# Mutating an antibody Fv against Autophagy-related protein 8

The target is Autophagy-related protein 8: MRSQFKDDFSFEKRKTESQRIREKYPDRIPVICEKVDKSDIAAIDKKKYLVPSDLTVGQFVYVIRKRIKLSPEKAIFIFIDEILPPTAALMSTIYEEHKSEDGFLYITYSGENTFGTVFPF

The starting Fv, with VH and VL each numbered sequentially: VH: EVQLVQSGAEVKKPGASVKVSCKASGYTFTSYYMHWVRQAPGQGLEWIGYINPRSGSTTYRRKFQGRVTMTADTSTSTVYMELSSLRSEDTAVYYCARSIGYYAPLILAYWGQGTLVTVSS VL: DVQVTQSPSSLSASVGDRVTITCRSSQEDDYQPALNFVSWYLHKPGKAPQLLIYETSNRASGVPDRFSGSGSGTDFTLTISSLQPEDFATYYCQQMEILSTTFGQGTKVEIK

Backbone model:
Amino acid sequence: MRSQFKDDFSFEKRKTESQRIREKYPDRIPVICEKVDKSDIAAIDKKKYLVPSDLTVGQFVYVIRKRIKLSPEKAIFIFIDEILPPTAALMSTIYEEHKSEDGFLYITYSGENTFGTVFPF
Amino acid sequence: EVQLVQSGAEVKKPGASVKVSCKASGYTFTSYYMHWVRQAPGQGLEWIGYINPRSGSTTYRRKFQGRVTMTADTSTSTVYMELSSLRSEDTAVYYCARSIGYYAPLILAYWGQGTLVTVSS
Amino acid sequence: DVQVTQSPSSLSASVGDRVTITCRSSQEDDYQPALNFVSWYLHKPGKAPQLLIYETSNRASGVPDRFSGSGSGTDFTLTISSLQPEDFATYYCQQMEILSTTFGQGTKVEIK
């Protein structure tokens, strides 16, 4: 997935920052949360988050809904490496399995469930 | 009805430990985080940390790291907070508090009656 | 950790007065607290704290409509439109990050 944060900052700057913040807050997970470019859902106003290790994906989705003031009738989908994670999964488990080489966990959100559902043939 | 009933007042000497209990009833114990908050004489409310009773996972304010231990006993629906190496500054009323709901874990709607811990020589 | 400052630290007021208490947070790093809103609590000596307002502006169950909250970003207010005798207490704001939280130092509201 394309990330505006990765476009804006070099790998060395991102890795240095993730190392610094992990040392300062060892019980937190550094997350970059961005909208999928083509989705018409509202863009989040801040993309950098420090997330407790035992927060669930569902709890994080609630935070994003509040930040973008999403109407109750509108759907939101969260993607990590183009996969819809289980809502009960711990963010710490997700981090261990899906963190980028720069030490950040990258999350995208969309109003559409268009990733990871297409099969050939 | 949600009820949180705490153990009785304690008098301790400096250097000792204290363990306060909080027995919960009227809800599914493992579905909500339990917090501890204290108030020293003439001071404001001070958040100490929380425990997730399902997993046993804890988060403590940095100031208390290394001195506080929170545990949960799901068979008795009871949370414990132990504070070690007590000092006179630890004299306070200690409250347990449960969140308002599953995905609003930091909003503390239900409070125990408080437990006075006095540390004196 | 987020630093949370309430203003004023204390005030004296009469029954019927409009009272406004402010809550301001600061954060050293450019990472957002995950929850950009506050809760407000009332606390009287010898009693447990009582939730008044959550998520900046929502009144908790049983809380009279004279209590209101507003604000965004780092600046939040609690307003009591017409102070009643039972409202003389200490008020705390609570700033929230994801699964960690900090109370302000409190605002004592005393009878004039």

Every structure and binding effect described here is a computed prediction rather than a measurement.

## VH Y103E

Problem: How does VH Y103E look for binding?

Solution: Promising: predicted binding improves, and this candidate becomes the parent. The starting Fv cannot be placed reliably on the target, so there are no earlier contacts to compare. The new CDR-H3 glutamate only grazes target Q59 and Y62, which does little to explain the gain.

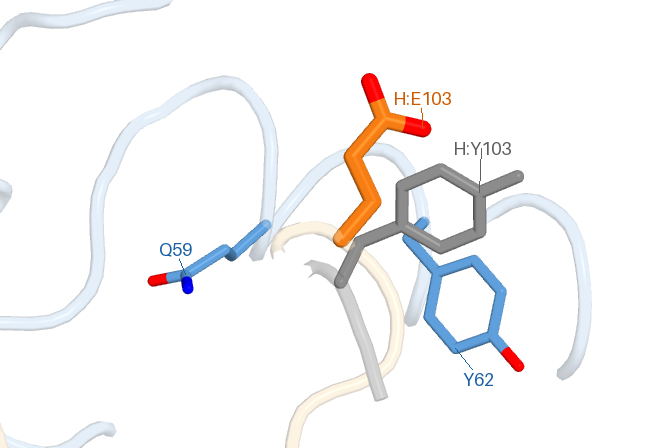
VH Y103E beside target Q59 and Y62, with the old side chain gray, the new one orange and target residues blue. The close-ups each come from a single predicted structure, whose polar contacts are dashed; a bond that most other predictions lack is treated as absent in the text.

## VL Y31W

Problem: Does VL Y31W gain or lose predicted affinity compared with the parent?

Solution: It loses predicted affinity, so the parent stays. In CDR-L1, Y31 hydrogen-bonds to target E17, rests against E17, I21, K48, Y49 and L50, and pairs its backbone with that of L50. With the larger tryptophan, the Fv's placement becomes uncertain, leaving the cause unclear.

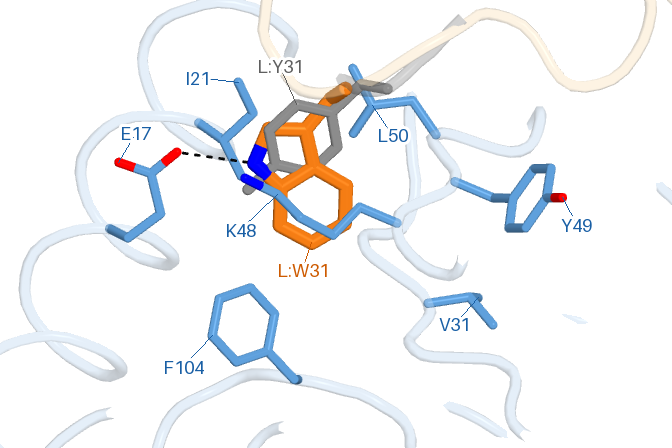
VL Y31W among target E17, I21, K48, Y49, L50 and F104.

## VL Y31W + A34K

Problem: Should I prioritize VL Y31W + A34K when choosing which binders to make?

Solution: Yes; modelled binding rises, and both mutations carry forward. VL W31 keeps tyrosine's hydrogen bonds to target E17 and L50, and its broader ring now reaches P30 and F104, plausibly filling a hydrophobic pocket. An unfavorable approach between VL E28 and target D45 also disappears.

Since tryptophan alone fares worse, A34K makes the difference in this background. How is unclear, because alanine and lysine make the same backbone hydrogen bond to target R67.

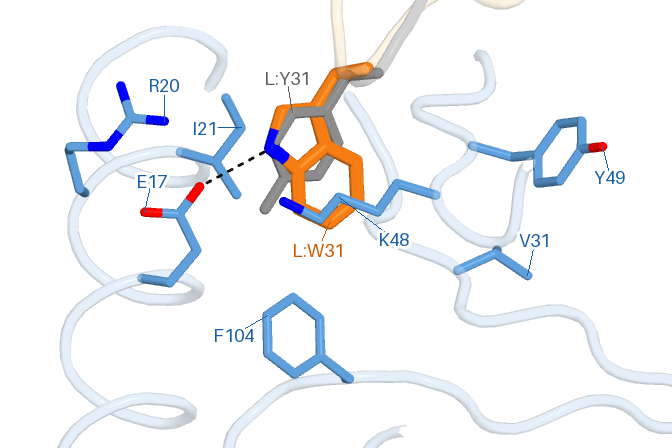
VL Y31W with target E17, R20, I21, K48, Y49 and F104.

## VL F37V

Problem: Is VL F37V a gain or a loss for binding?

Solution: Seemingly a gain in the prediction, making this the new parent. VL F37 lies against target Y62 and K66, while valine touches only K66. Nearby, VL L35 now meets K66, and VL N36 pairs backbones with it. The smaller side chain may let CDR-L1 settle closer to this helix.

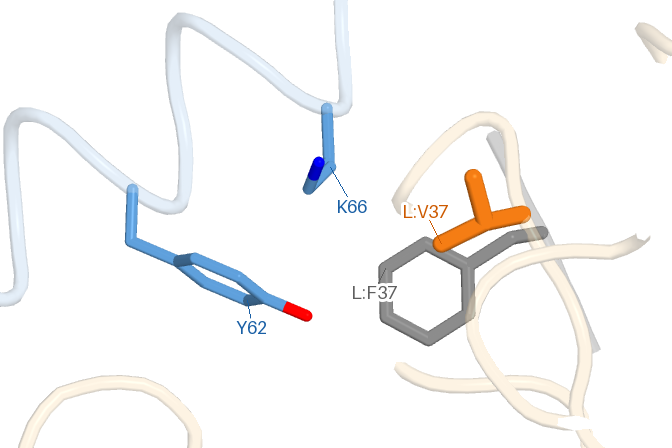
VL F37V beside target Y62 and K66.

## VH E103Y

Problem: How does the reversal VH E103Y look for binding?

Solution: Unremarkable, with predicted binding about the same, so the parent keeps glutamate. VH E103 now touches target G58. Tyrosine touches both G58 and Q59, and neighboring VH Y102 gains a hydrogen bond to target T56. Glutamate's earlier advantage apparently depends on the surrounding sequence, and may fade once CDR-L1 is better seated.

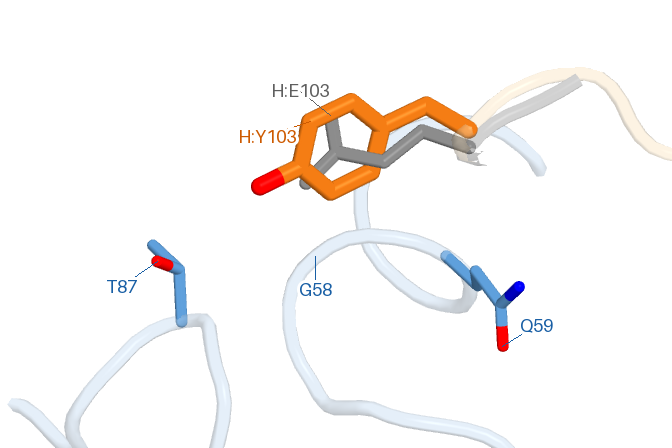
VH E103Y near target G58, Q59 and T87.

## VL D30E

Problem: Is VL D30E expected to gain or lose affinity?

Solution: Neither; predicted affinity is roughly conserved, and the parent stands. VL D30 forms salt bridges with target K46 and K48, while glutamate keeps only the K48 bridge. Both sit near the like charge of target E17. The link from this position to K46 appears dispensable.

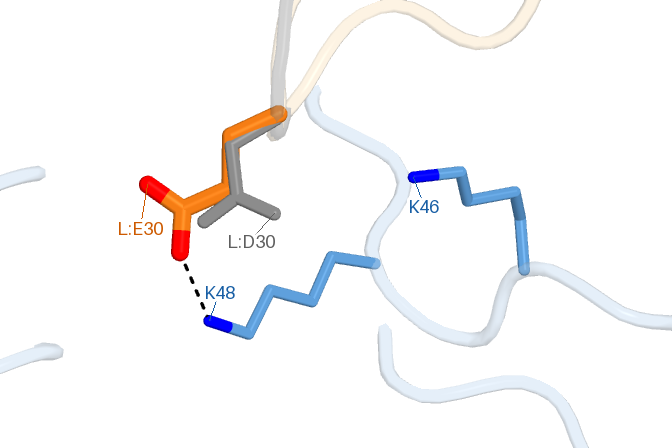
VL D30E beside target K46 and K48.

## VL E55Q

Problem: Does VL E55Q deserve priority among binders to make?

Solution: No; computed binding falls, and glutamate stays. In CDR-L2, E55 hydrogen-bonds to target Y62, rests against Y62 and K66, and forms a salt bridge with K66. Glutamine preserves everything except that bridge. Because the side chains are so similar in shape, the missing charge is the likely cause.

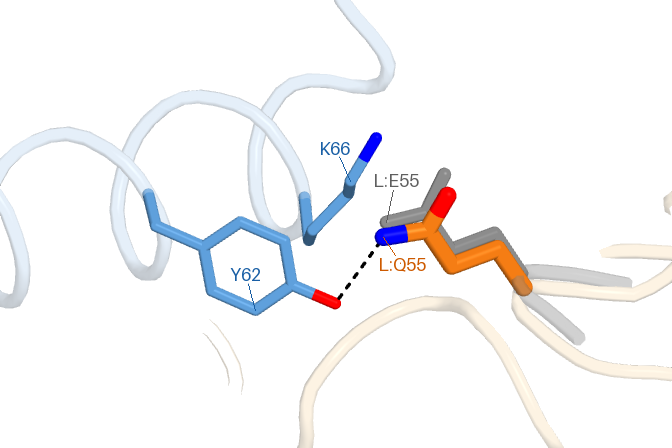
VL E55Q with target Y62 and K66.

## VL N36Y

Problem: Would you call VL N36Y a gain or a loss?

Solution: A predicted loss, so it is set aside. VL N36 makes a backbone-to-backbone hydrogen bond with target K66 and lies against R67 and K69. Tyrosine keeps that packing and adds a hydrogen bond to target D45, but the backbone pairing goes. The bulky ring may nudge the loop out of position.

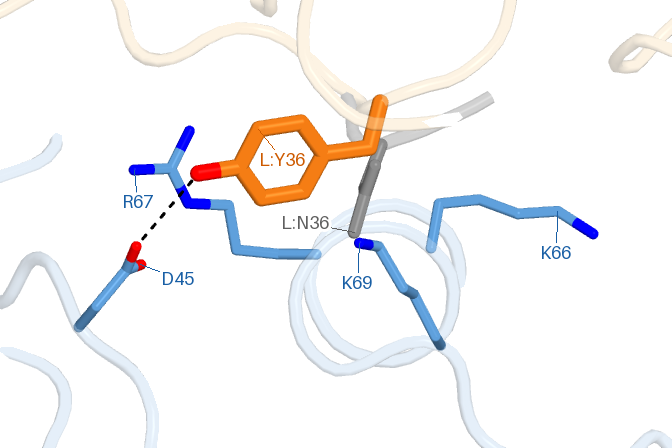
VL N36Y among target D45, K66, R67 and K69.

## VL E28Q + K34Q

Problem: How does VL E28Q + K34Q look for binding?

Solution: Very poor; predicted binding deteriorates sharply, and neither mutation is kept. VL E28 forms salt bridges with target K46 and R67, which neutral glutamine only brushes. VL position 34 retains its backbone bond to R67, while VL N36 trades packing against R67 for a hydrogen bond to its backbone. The lost salt bridges are a plausible cause, but this candidate cannot separate the mutations.

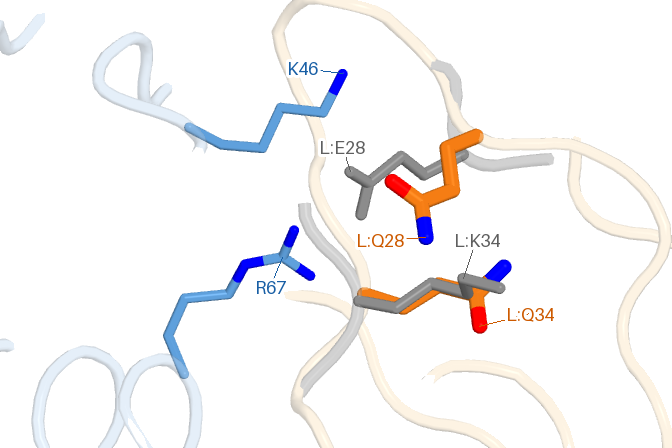
VL E28Q + K34Q near target K46 and R67.

## VL L35W

Problem: Compared with the parent, does VL L35W gain or lose modelled affinity?

Solution: It loses modelled affinity, so leucine remains. VL L35 touches target K66, whereas tryptophan spreads over Y62, V63 and K66. VH S57 and T59 even gain hydrogen bonds to target D54 and R28, respectively. These added contacts do not explain the decline.

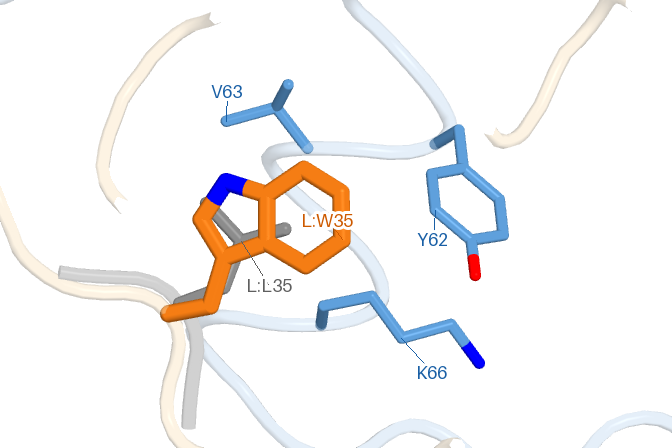
VL L35W beside target Y62, V63 and K66.

## VL W31Q

Problem: Should I prioritize VL W31Q?

Solution: No; predicted binding falls steeply, and tryptophan stays. VL W31 nestles among target I21, P30, K48, Y49, L50 and F104. Glutamine touches only L50 and loses the hydrogen bonds to E17 and the L50 backbone. The salt bridge from VL D30 to target K48 goes too. A smaller polar side chain probably leaves the pocket unfilled and loosens the loop.

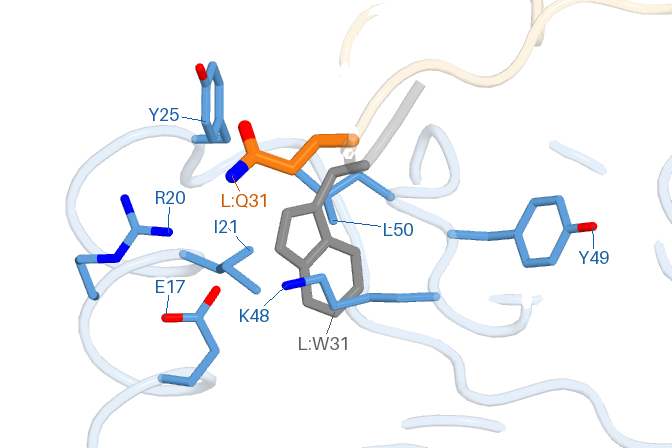
VL W31Q among target E17, I21, K48, Y49 and L50.

## VH I107L + VL D29G

Problem: Is VH I107L + VL D29G a gain or a loss?

Solution: Seemingly a loss as modelled, leaving the parent unchanged. Either side chain at VH 107 scarcely reaches target Y62. VL D29 only skims target K46, while glycine hydrogen-bonds to it through the backbone. Glycine might make the loop too flexible, but the contacts show no clear cause and neither mutation is tested alone.

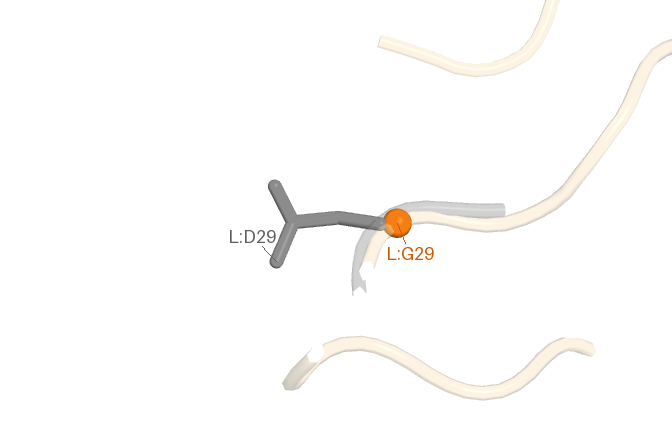
VL D29G, with no target residue close enough to draw.

## VL P33Y

Problem: What is the binding outlook for VL P33Y?

Solution: Very poor; computed binding drops a long way, so proline is retained. VL P33 sits against target K46 and Y49, while tyrosine finds no lasting contact. VH N52 and S55 also lose their hydrogen bonds to target D54, and some new packing elsewhere does not compensate. Proline's compact, rigid ring may shape the loop in a way that positions the whole Fv.

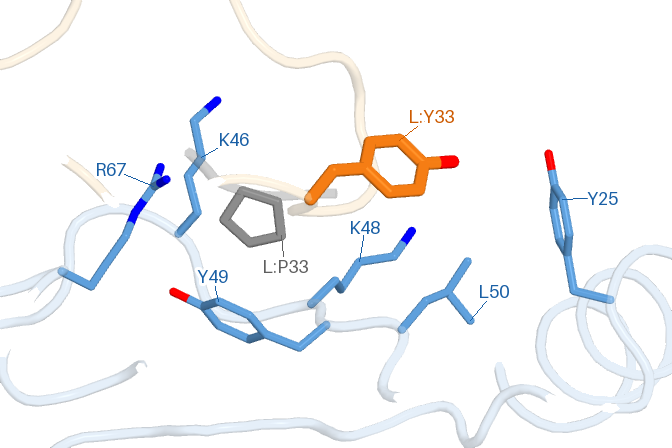
VL P33Y near target K46, K48, Y49, L50 and R67.

## VL L99S

Problem: Does VL L99S gain or lose predicted affinity?

Solution: It gains predicted affinity and becomes the parent. Both leucine and serine at this CDR-L3 position touch target P52, so the contacts leave the gain unexplained. A smaller, polar residue may simply be easier to accommodate here.

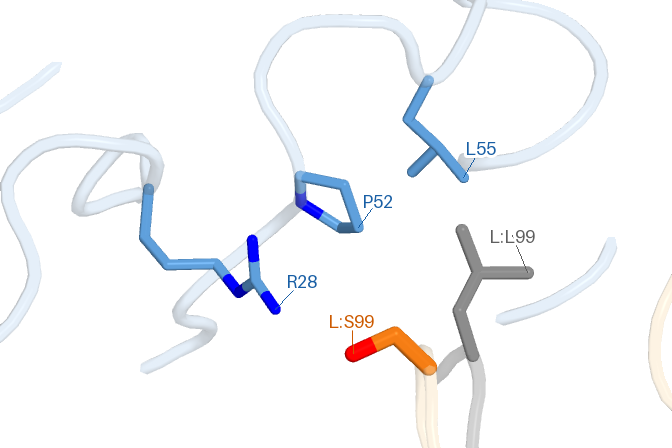
VL L99S with target R28, P52 and L55.

## VL P33I

Problem: Is VL P33I a candidate to prioritize?

Solution: No; expected binding falls, and the parent stays. Isoleucine touches target K46, Y49 and R67, just as proline does in this parent. Some contacts appear elsewhere, but VL Q32 loses its hydrogen bond to the target L50 backbone, and VH S55 lets go of target D54. As with tyrosine, this suggests that proline's influence on loop shape matters.

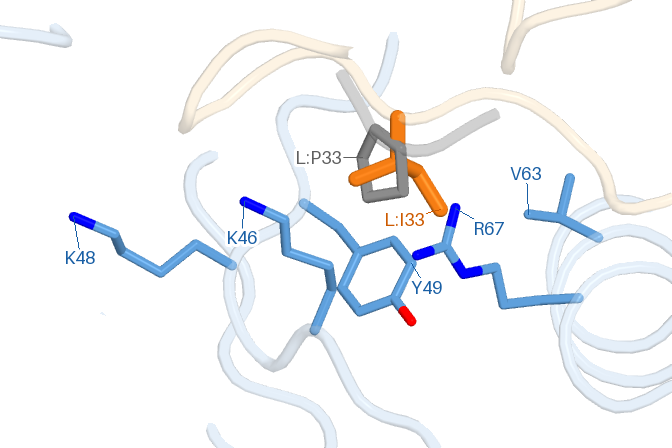
VL P33I among target K46, K48, Y49, V63 and R67.

## VL D30S

Problem: In your view, is VL D30S a gain or a loss?

Solution: Seemingly neither; the prediction is a wash, and aspartate stays. VL D30 forms a salt bridge with target K48, which serine hardly reaches. Together with D30E, this suggests a tolerant position whose charge adds little overall.

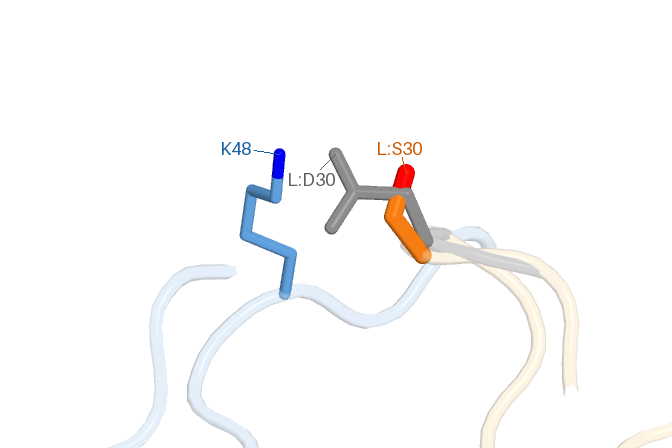
VL D30S beside target K48.

## The resulting design

The best candidate carries VH Y103E with VL Y31W + A34K + F37V + L99S. Its predicted binding is far better than that of the starting Fv, and its interface is modelled with confidence.

Its sequence: VH: EVQLVQSGAEVKKPGASVKVSCKASGYTFTSYYMHWVRQAPGQGLEWIGYINPRSGSTTYRRKFQGRVTMTADTSTSTVYMELSSLRSEDTAVYYCARSIGYEAPLILAYWGQGTLVTVSS VL: DVQVTQSPSSLSASVGDRVTITCRSSQEDDWQPKLNVVSWYLHKPGKAPQLLIYETSNRASGVPDRFSGSGSGTDFTLTISSLQPEDFATYYCQQMEISSTTFGQGTKVEIK

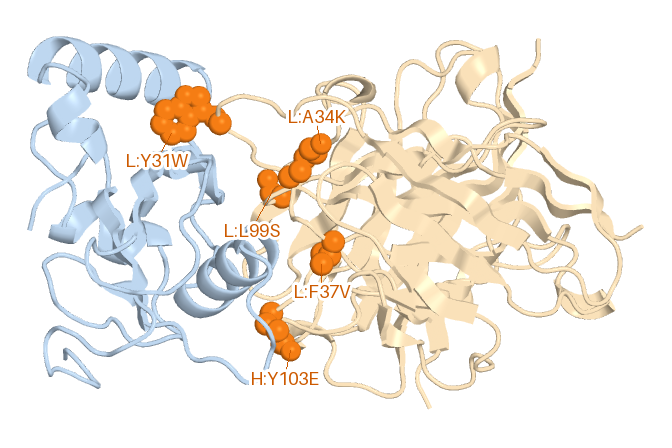
The whole final complex, with the target pale blue, the binder pale orange and side chains that differ from the start as orange spheres.

## What this target wants from a binder

The predictions favor an interface built around CDR-L1. VL 31 calls for an aromatic side chain in the pocket lined by target I21, P30, L50 and F104, with its backbone paired to L50. Tryptophan does best, though only alongside VL K34. Proline is preferred at VL 33, and VL L35, N36 and V37 suit the target helix bearing Y62 and K66.

Acidic side chains are favored opposite particular basic residues: VL E55 at target K66, and probably VL E28 near target K46 and R67. Serine is preferred over leucine at VL 99, beside target P52. Hydrogen bonds from VH N52 and S55 to target D54, and from VH Y33 to target Q59, support the modelled interface, though no mutation tests them directly. VL 30 looks tolerant, as does VH 103 once the CDR-L1 mutations are present.

The predictions argue against glutamine at VL 31, neutralizing VL E55, replacing VL P33, or placing bulky aromatics at VL 35 to 37, even when they touch more of the target.